How does a protein grip a site that offers exposed strand backbone, greasy side chains and a charged carboxylate side by side? Backbone needs hydrogen-bond partners, hydrocarbon needs cover, and a charge is costly to take out of water. This is the problem posed by YhcF, a DNA-binding transcriptional regulator of the GntR family, and the binder here is a nanobody.

Target sequence: MTLTITLTDGASPSEEIEHQIREEITSGRLGVGTRLPSVRQLAADVGVAAGTVAKAYKRLEADGTVVTSGRGGTRVGERHGAAAQTVVARARELVRAARTEGADLDEAVRVLRAVWDD

Starting nanobody: DVQLVESGGGLVQPGGSLRLSCAASGRTSSLRTMGWFRQAPGKAREFVVAISLSGTTNDAVSLEGRFTISRDNAKNTVYLQINSLRPEDTAVYYCASSKKYIFTNSGYESDYDYWGQGTLVTVSS

The two are predicted to dock like this:
């Protein structure tokens, strides 16, 4: 299980943190029930204010991506872990096939859009 | 722009202990994660343990807690305490560092930006 956070000089560190955590959960690298670092701990480690991390966690909690309890801290929610891992497995198969044929990301996305409504 | 220098390797008997050091110099203010990898003869380099700026540690599950990492941010130095040494712990131990926050119990070399030259630990059989 791996969580990697890299901030850029972008305008919104909170959105970067939210997006990167959501990607790790959606990809299955963070499994259901995995405990995230505390708000203060992650803020110290990535060099942002605690409120910045808290905002990211609140947004992840709002759609059930993570769940928070007073006893368990913040953990990966069940709604996004199991279903997302199935979709991710199939997406990895698509990526492998596209790369074998020399297609780039834009081409793979165009194929996905084309078949979405079939 | 970051250099890592390991020290403290040597010959040790089974059951013994050893403490490795890794001093970072240069542009160290951007470093978020420091850790240790090792490479036994004829094997791929494998993750041992890492520590964040705040002191959060993550270790390889297979090492059964015998490896303890600590960090002195004032000295830009990390330490690896290796206890209950076994012959299979014989390896070159590498210090590595990253500009990323990395929370993992299995480390990937591609996540690390800077590497030391390694220090040899030999556990007699």
């Amino acid at each position: 299980m791996t969580l990697t956070i890299t901030l850029t000089d972008g305008a919104s560190p909170s959105e970067e943190i939210e997006h990167q955590i959501r990607e790790e959960i959606t990809s299955g690298r963070l499994g259901v029930g995995t405990r995230l670092p505390s708000v203060r701990q992650l803020a110290a480690d990535v060099g942002v204010a605690a409120g910045t991390v808290a905002k990211a966690y609140k947004r992840l909690e709002a759609d059930g991506t993570v769940v928070t309890s007073g006893r368990g801290g913040t953990r990966v929610g069940e709604r996004h872990g199991a279903a997302a891992q199935t979709v991710v497995a199939r997406a990895r198969e698509l990526v492998r096939a596209a790369r074998t044929e020399g297609a780039d990301l834009d081409e793979a996305v165009r194929v996905l859009r084309a078949v979405w409504d079939d | 722009d970051v250099q890592l220098v390991e020290s403290g390797g040597g010959l040790v008997q089974p059951g013994g202990s050893l403490r490795l050091s890794c001093a970072a110099s240069g542009r160290t203010s951007s470093l978020r994660t420091m850790g240790w990898f090792r490479q036994a003869p004829g094997k791929a380099r494998e993750f041992v343990v890492a520590i964040s700026l705040s002191g959060t540690t993550n270790d390889a599950v297979s090492l059964e807690g015998r490896f303890t990492i600590s960090r002195d941010n004032a000295k830009n130095t990390v330490y690896l305490q290796i206890n209950s040494l076994r012959p299979e712990d014989t390896a070159v131990y590498y210090c590595a560092s990253s500009k990323k926050y990395i929370f993992t119990n299995s480390g990937y070399e591609s996540d690390y930006d800077y590497w030391g030259q390694g220090t040899l630990v030999t556990v007699s059989s």

Residues are numbered sequentially along each chain, without an antibody numbering scheme. Every structure and outcome here is computed, with no measured affinity behind it.

At the start, the nanobody's CDR3 loop runs along the target's N-terminal strand, with Asn105, Phe103 and Tyr101 pairing backbone to backbone with target Met1, Leu3 and Ile5. In CDR2, Ser52, Leu53 and Ser54 hydrogen-bond to Asp45 on a target helix.

Trial 1. What happens with Ser54→Thr and Asp111→Tyr together?

Prediction: The pair scores below the starting design. Ser54 hydrogen-bonds to target Asp45, while Asp111 only grazes target Thr4. Threonine keeps the hydroxyl but adds a methyl, and tyrosine replaces a charge with a large ring. The variant has no reliable pose, and either substitution could be responsible.

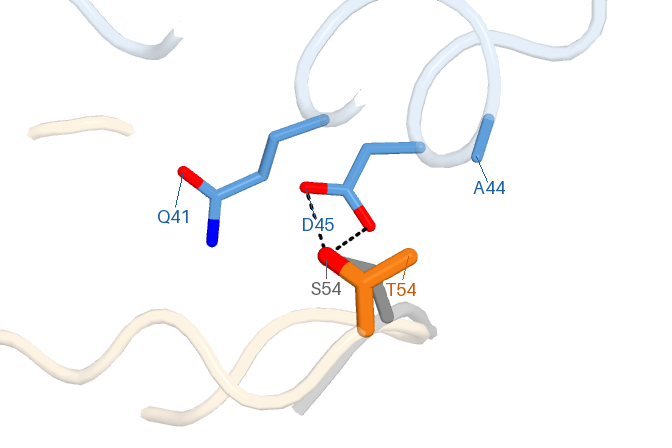
Ser54→Thr near Gln41, Ala44 and Asp45, with the old side chain gray, the new one orange and target residues blue. The close-ups each come from a single predicted structure, whose polar contacts are dashed; only those that persist from model to model count as bonds in the text.

Trial 2. What does Phe103→Asp do in CDR3?

Prediction: Computed binding goes down. Phe103 pairs with the backbone of target Leu3 and rests against that residue. The new contacts are uncertain, but a short, charged side chain is probably a poor cover for leucine's hydrocarbon.

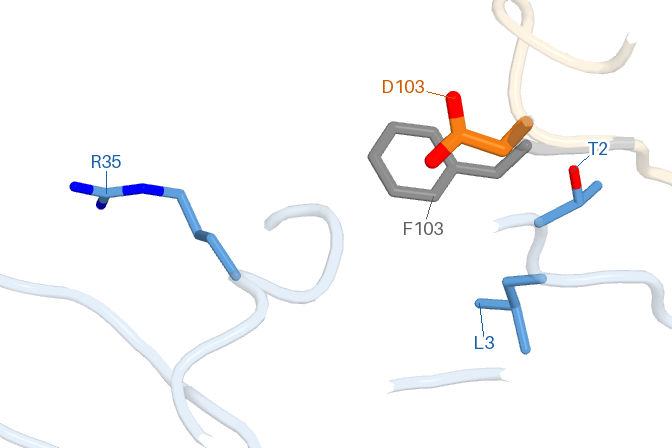
Phe103→Asp with target Thr2, Leu3 and Arg35.

Trial 3. How does Asp111→Ile fare?

Prediction: It is predicted to diminish binding. Isoleucine replaces a carboxylate with a branched hydrocarbon, and the model cannot place the variant with confidence. Asp111's faint contact with target Thr4 does not explain the loss.

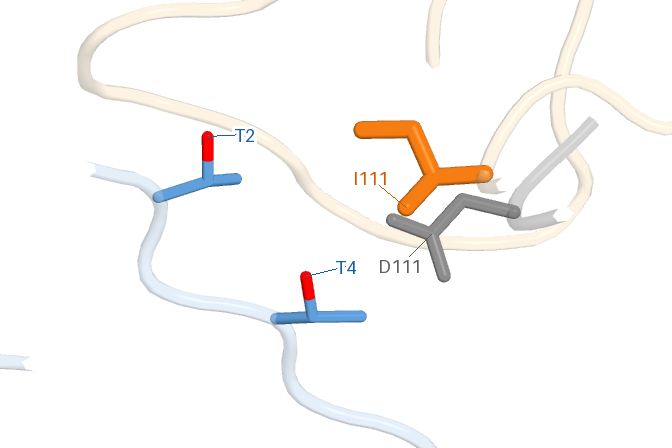
Asp111→Ile with target Thr2 and Thr4.

Trial 4. And Phe103→Tyr, which adds a hydroxyl to the ring?

Prediction: Predicted affinity is lower, so the starting design remains the best so far. Tyrosine could in principle cover target Leu3 as phenylalanine does, but no dependable pose emerges. Perhaps the hydroxyl at the ring's tip finds no suitable partner.

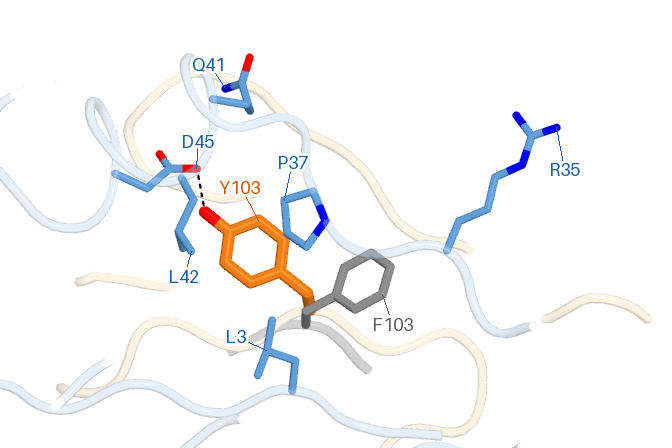
Phe103→Tyr with target Leu3, Arg35, Pro37, Gln41, Leu42 and Asp45.

Trial 5. What follows from Ser52→Leu in CDR2?

Prediction: Computed binding goes up sharply, and this becomes the best design so far. Where serine hydrogen-bonds to target Asp45, leucine lies against it. The backbone bonds from binder Leu53 and Ser54 to Asp45 disappear, as does Tyr101's contact with target Leu3. In exchange, Ser54 and Thr56 press against Asp45, and Thr56 gains a hydrogen bond to it. The loop seems to settle into a closer fit, covering the aspartate while still supplying polar partners.

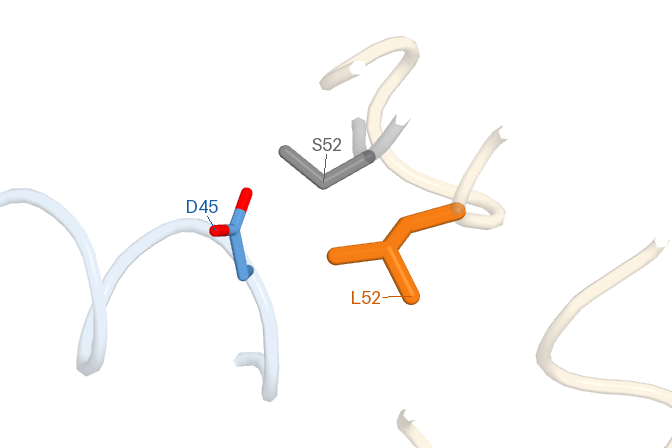
Ser52→Leu beside target Asp45.

Trial 6. With Leu52 in place, what is the effect of Ser54→Gly?

Prediction: The variant scores far below the best design so far. Ser54 both touches target Asp45 and hydrogen-bonds to it. Glycine has no side chain and makes a loop more flexible, either of which might explain why no clear pose is found.

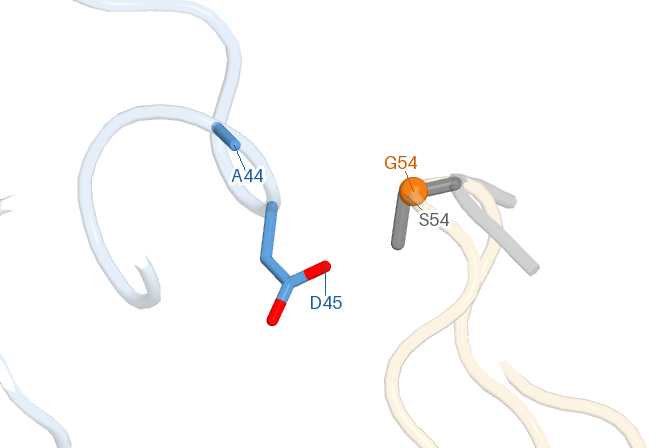
Ser54→Gly with target Ala44 and Asp45.

Trial 7. What about Ser106→Phe?

Prediction: This is predicted to be very damaging. Ser106 only brushes target Met1 and Thr2, so there is little direct contact to lose. The variant's placement is uncertain, though a rigid, nonpolar ring may fit badly beside the polar backbone at the strand's end.

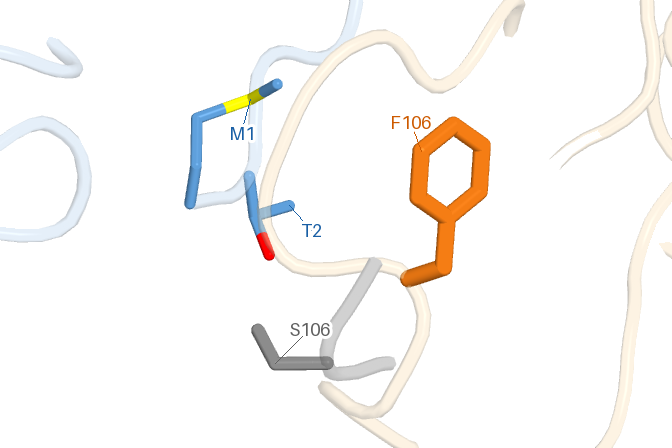
Ser106→Phe laid onto the earlier design's pose, with target Met1 and Thr2.

Trial 8. How do Leu52→Pro and Asp111→Leu act together?

Prediction: Computed binding falls steeply. Leu52 covers target Asp45, and in the best design so far Asp111 lies against target Thr4 and forms a salt bridge with Arg29. Proline constrains the backbone, and leucine cannot make a salt bridge. Both are plausible causes, and there is no trustworthy pose to examine.

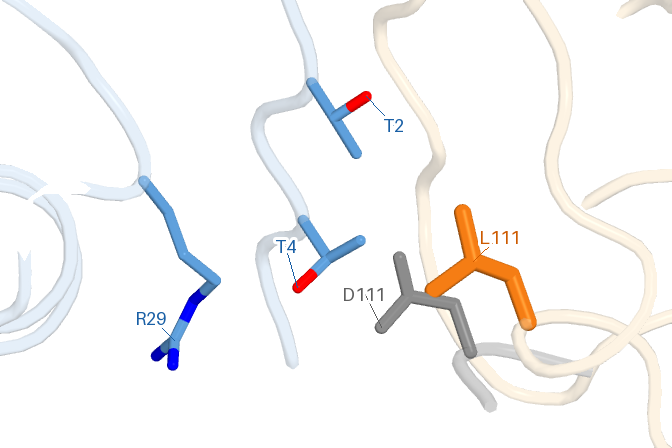
Asp111→Leu with target Thr2, Thr4 and Arg29.

Trial 9. Where do Leu52→Asn and Lys100→Arg lead?

Prediction: Predicted affinity is much lower. Asparagine puts an amide where leucine meets target Asp45. Arginine keeps the charge of Lys100, which rests on target Thr4, but has a broader tip. The complex is poorly defined, and the two effects cannot be separated.

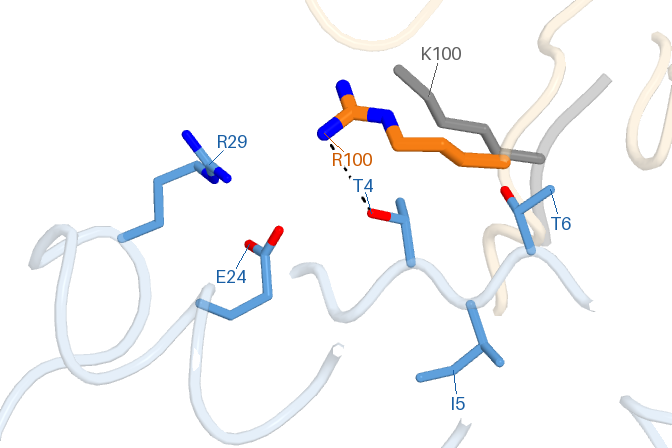
Lys100→Arg with target Thr4, Ile5, Thr6, Glu24 and Arg29.

Trial 10. What comes of Thr104→Ser, the removal of a methyl group?

Prediction: It is predicted to boost binding and is carried forward with Leu52. Serine keeps threonine's packing and hydrogen bond with target Thr2, but loses the bond to the backbone of Met1. These contacts do not explain the gain, although an unbranched side chain may let the loop sit more comfortably.

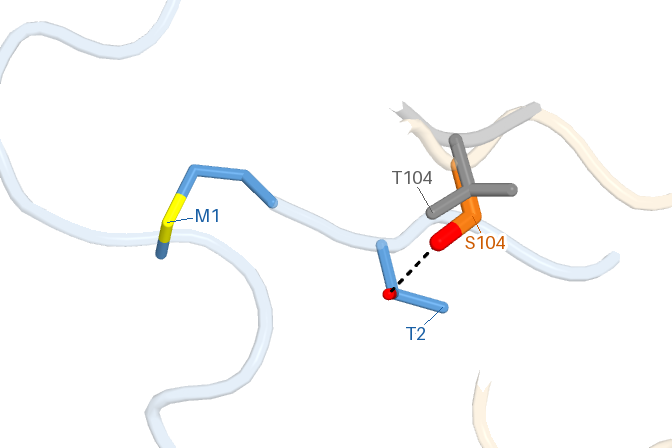
Thr104→Ser with target Met1 and Thr2.

Trial 11. What does Ser54→Gly do now that Ser104 is present?

Prediction: It again scores far below the best design so far. Serine's hydrogen bond and packing with target Asp45 give way to glancing contacts with Gln41, Ala44 and Asp45. Farther off, Ser104 loses its bond to target Thr2, and both Tyr108 and Asp111 let go of target Arg29. This suggests that Ser54 helps position the whole nanobody.

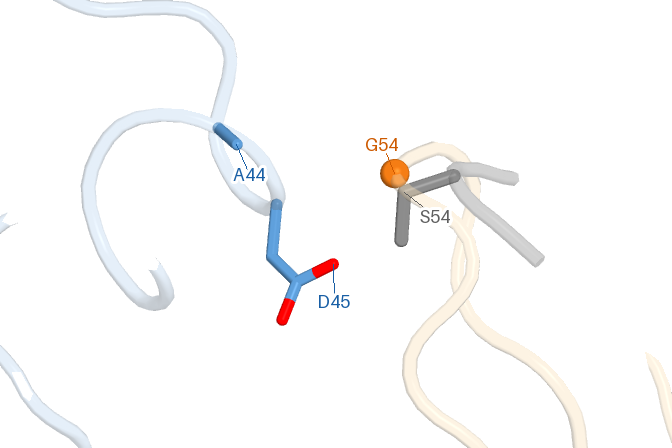
Ser54→Gly in the Ser104 design, with target Ala44 and Asp45.

Trial 12. What is the result of combining Phe103→Trp and Ser106→Glu?

Prediction: The pair is predicted to be advantageous and joins Leu52 and Ser104 in the best design so far. Phe103 by now touches target Leu3, Leu42, Asp45 and Val46. Tryptophan keeps these contacts and the backbone pairing, reaches Met1, Ile5 and Pro37, and hydrogen-bonds to Asp45. Its broad ring system, with a donor along one edge, seems suited to a greasy patch bordered by an acid.

Glu106 keeps the bond that Ser106 now makes to the backbone of target Met1, while adding packing on Met1 and a hydrogen bond to Thr2. Both substitutions add contacts, and neither can be credited alone.

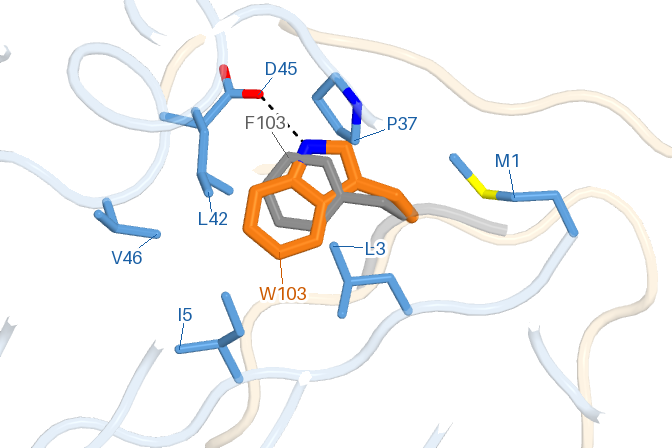
Phe103→Trp with target Met1, Leu3, Ile5, Pro37, Leu42, Asp45 and Val46.

Trial 13. How does the design respond to Lys100→Leu with Glu106→Phe?

Prediction: Computed binding goes down greatly, and no convincing pose remains. Leucine removes the charge from the residue lying on target Thr4, and phenylalanine's ring cannot hydrogen-bond to target Met1 or Thr2. Phe106 also fares badly in trial 7, which makes it a suspect without clearing Leu100.

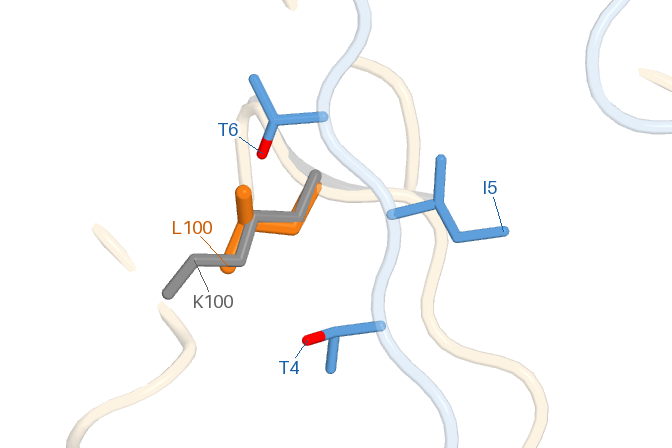
Lys100→Leu laid onto the earlier design's pose, with target Thr4, Ile5 and Thr6.

Trial 14. What does Asn105→Arg bring?

Prediction: It is predicted to diminish binding severely. Asn105 pairs backbone to backbone with target Met1, which arginine scarcely reaches. Binder Thr56 also loses its hold on target Asp45, and Trp103 leaves Ile5. A new backbone bond from Ser54 to Asp45 and Tyr101 packing on target Leu3 and Leu42 apparently do not compensate. The side chain may matter here by shaping the loop for backbone pairing.

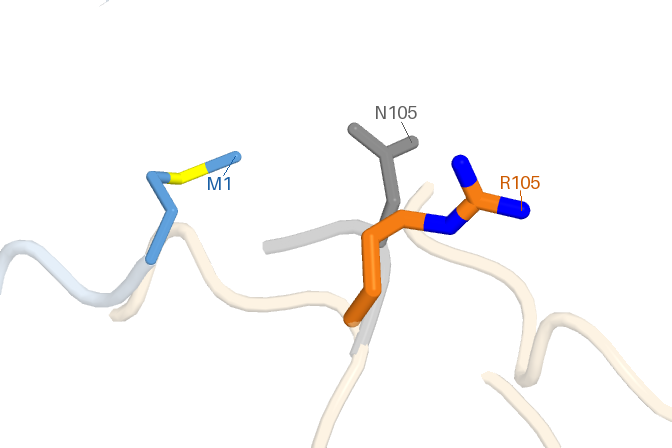
Asn105→Arg beside target Met1.

Trial 15. What happens with Tyr108→Leu?

Prediction: The variant scores below the best design so far. Tyrosine lies against target Thr2 and Arg29, whereas leucine only skims Thr2. Binder Asn105 and Glu106 also lose their hydrogen bonds to target Met1, and Glu106 no longer lies against it. The ring may therefore brace this part of CDR3.

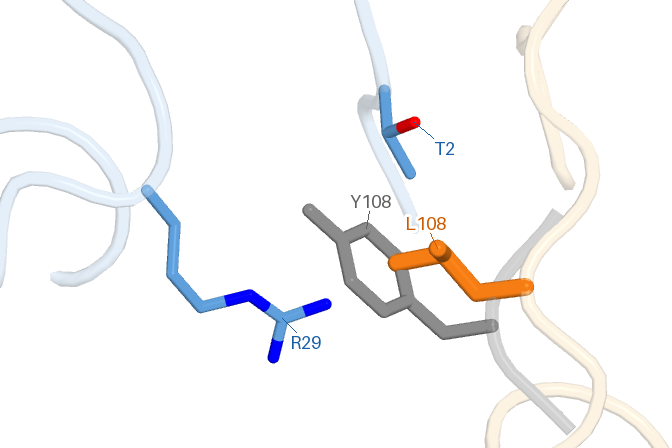
Tyr108→Leu with target Thr2 and Arg29.

The best design overall is that of trial 12, carrying Ser52→Leu, Phe103→Trp, Thr104→Ser and Ser106→Glu. Its interface is modelled with confidence, and its predicted affinity is much higher than that of the starting nanobody.

Final sequence: DVQLVESGGGLVQPGGSLRLSCAASGRTSSLRTMGWFRQAPGKAREFVVAILLSGTTNDAVSLEGRFTISRDNAKNTVYLQINSLRPEDTAVYYCASSKKYIWSNEGYESDYDYWGQGTLVTVSS

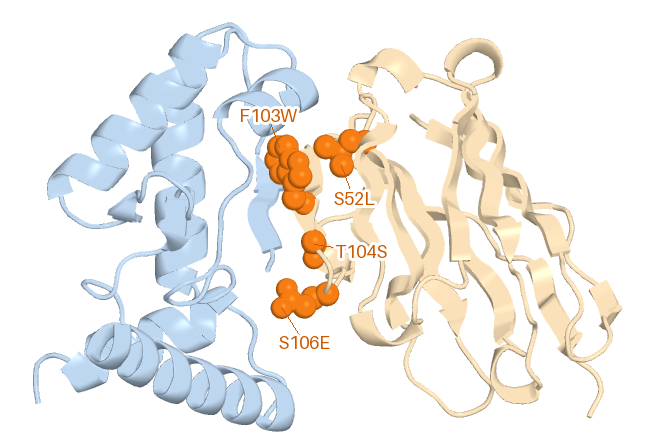
The final complex, with the target pale blue, the binder pale orange and the side chains that differ from the start as orange spheres.

So what does this target want? The predictions favor a CDR3 that pairs with its N-terminal strand through binder positions 101, 103 and 105. Tyr101 also covers target Asp45 and Val46, and Trp103 spans the hydrophobic patch between strand and helix while bonding to Asp45. Polar side chains suit the strand's end: Ser104, Asn105 and Glu106, the last favored only in company with Trp103. Binder Lys100 and Ile102 rest on target Thr4, while a ring at 108 and an acid at 111 engage target Arg29. In CDR2, the favored arrangement surrounds target Asp45 with leucine at 52 and hydroxyls at 54 and 56.

The predictions argue against glycine at 54, aspartate or tyrosine at 103, arginine at 105, phenylalanine at 106, leucine at 108 and isoleucine at 111. The other unfavorable substitutions, including those at 52 and 100, appear only in pairs, so the case against each is weaker.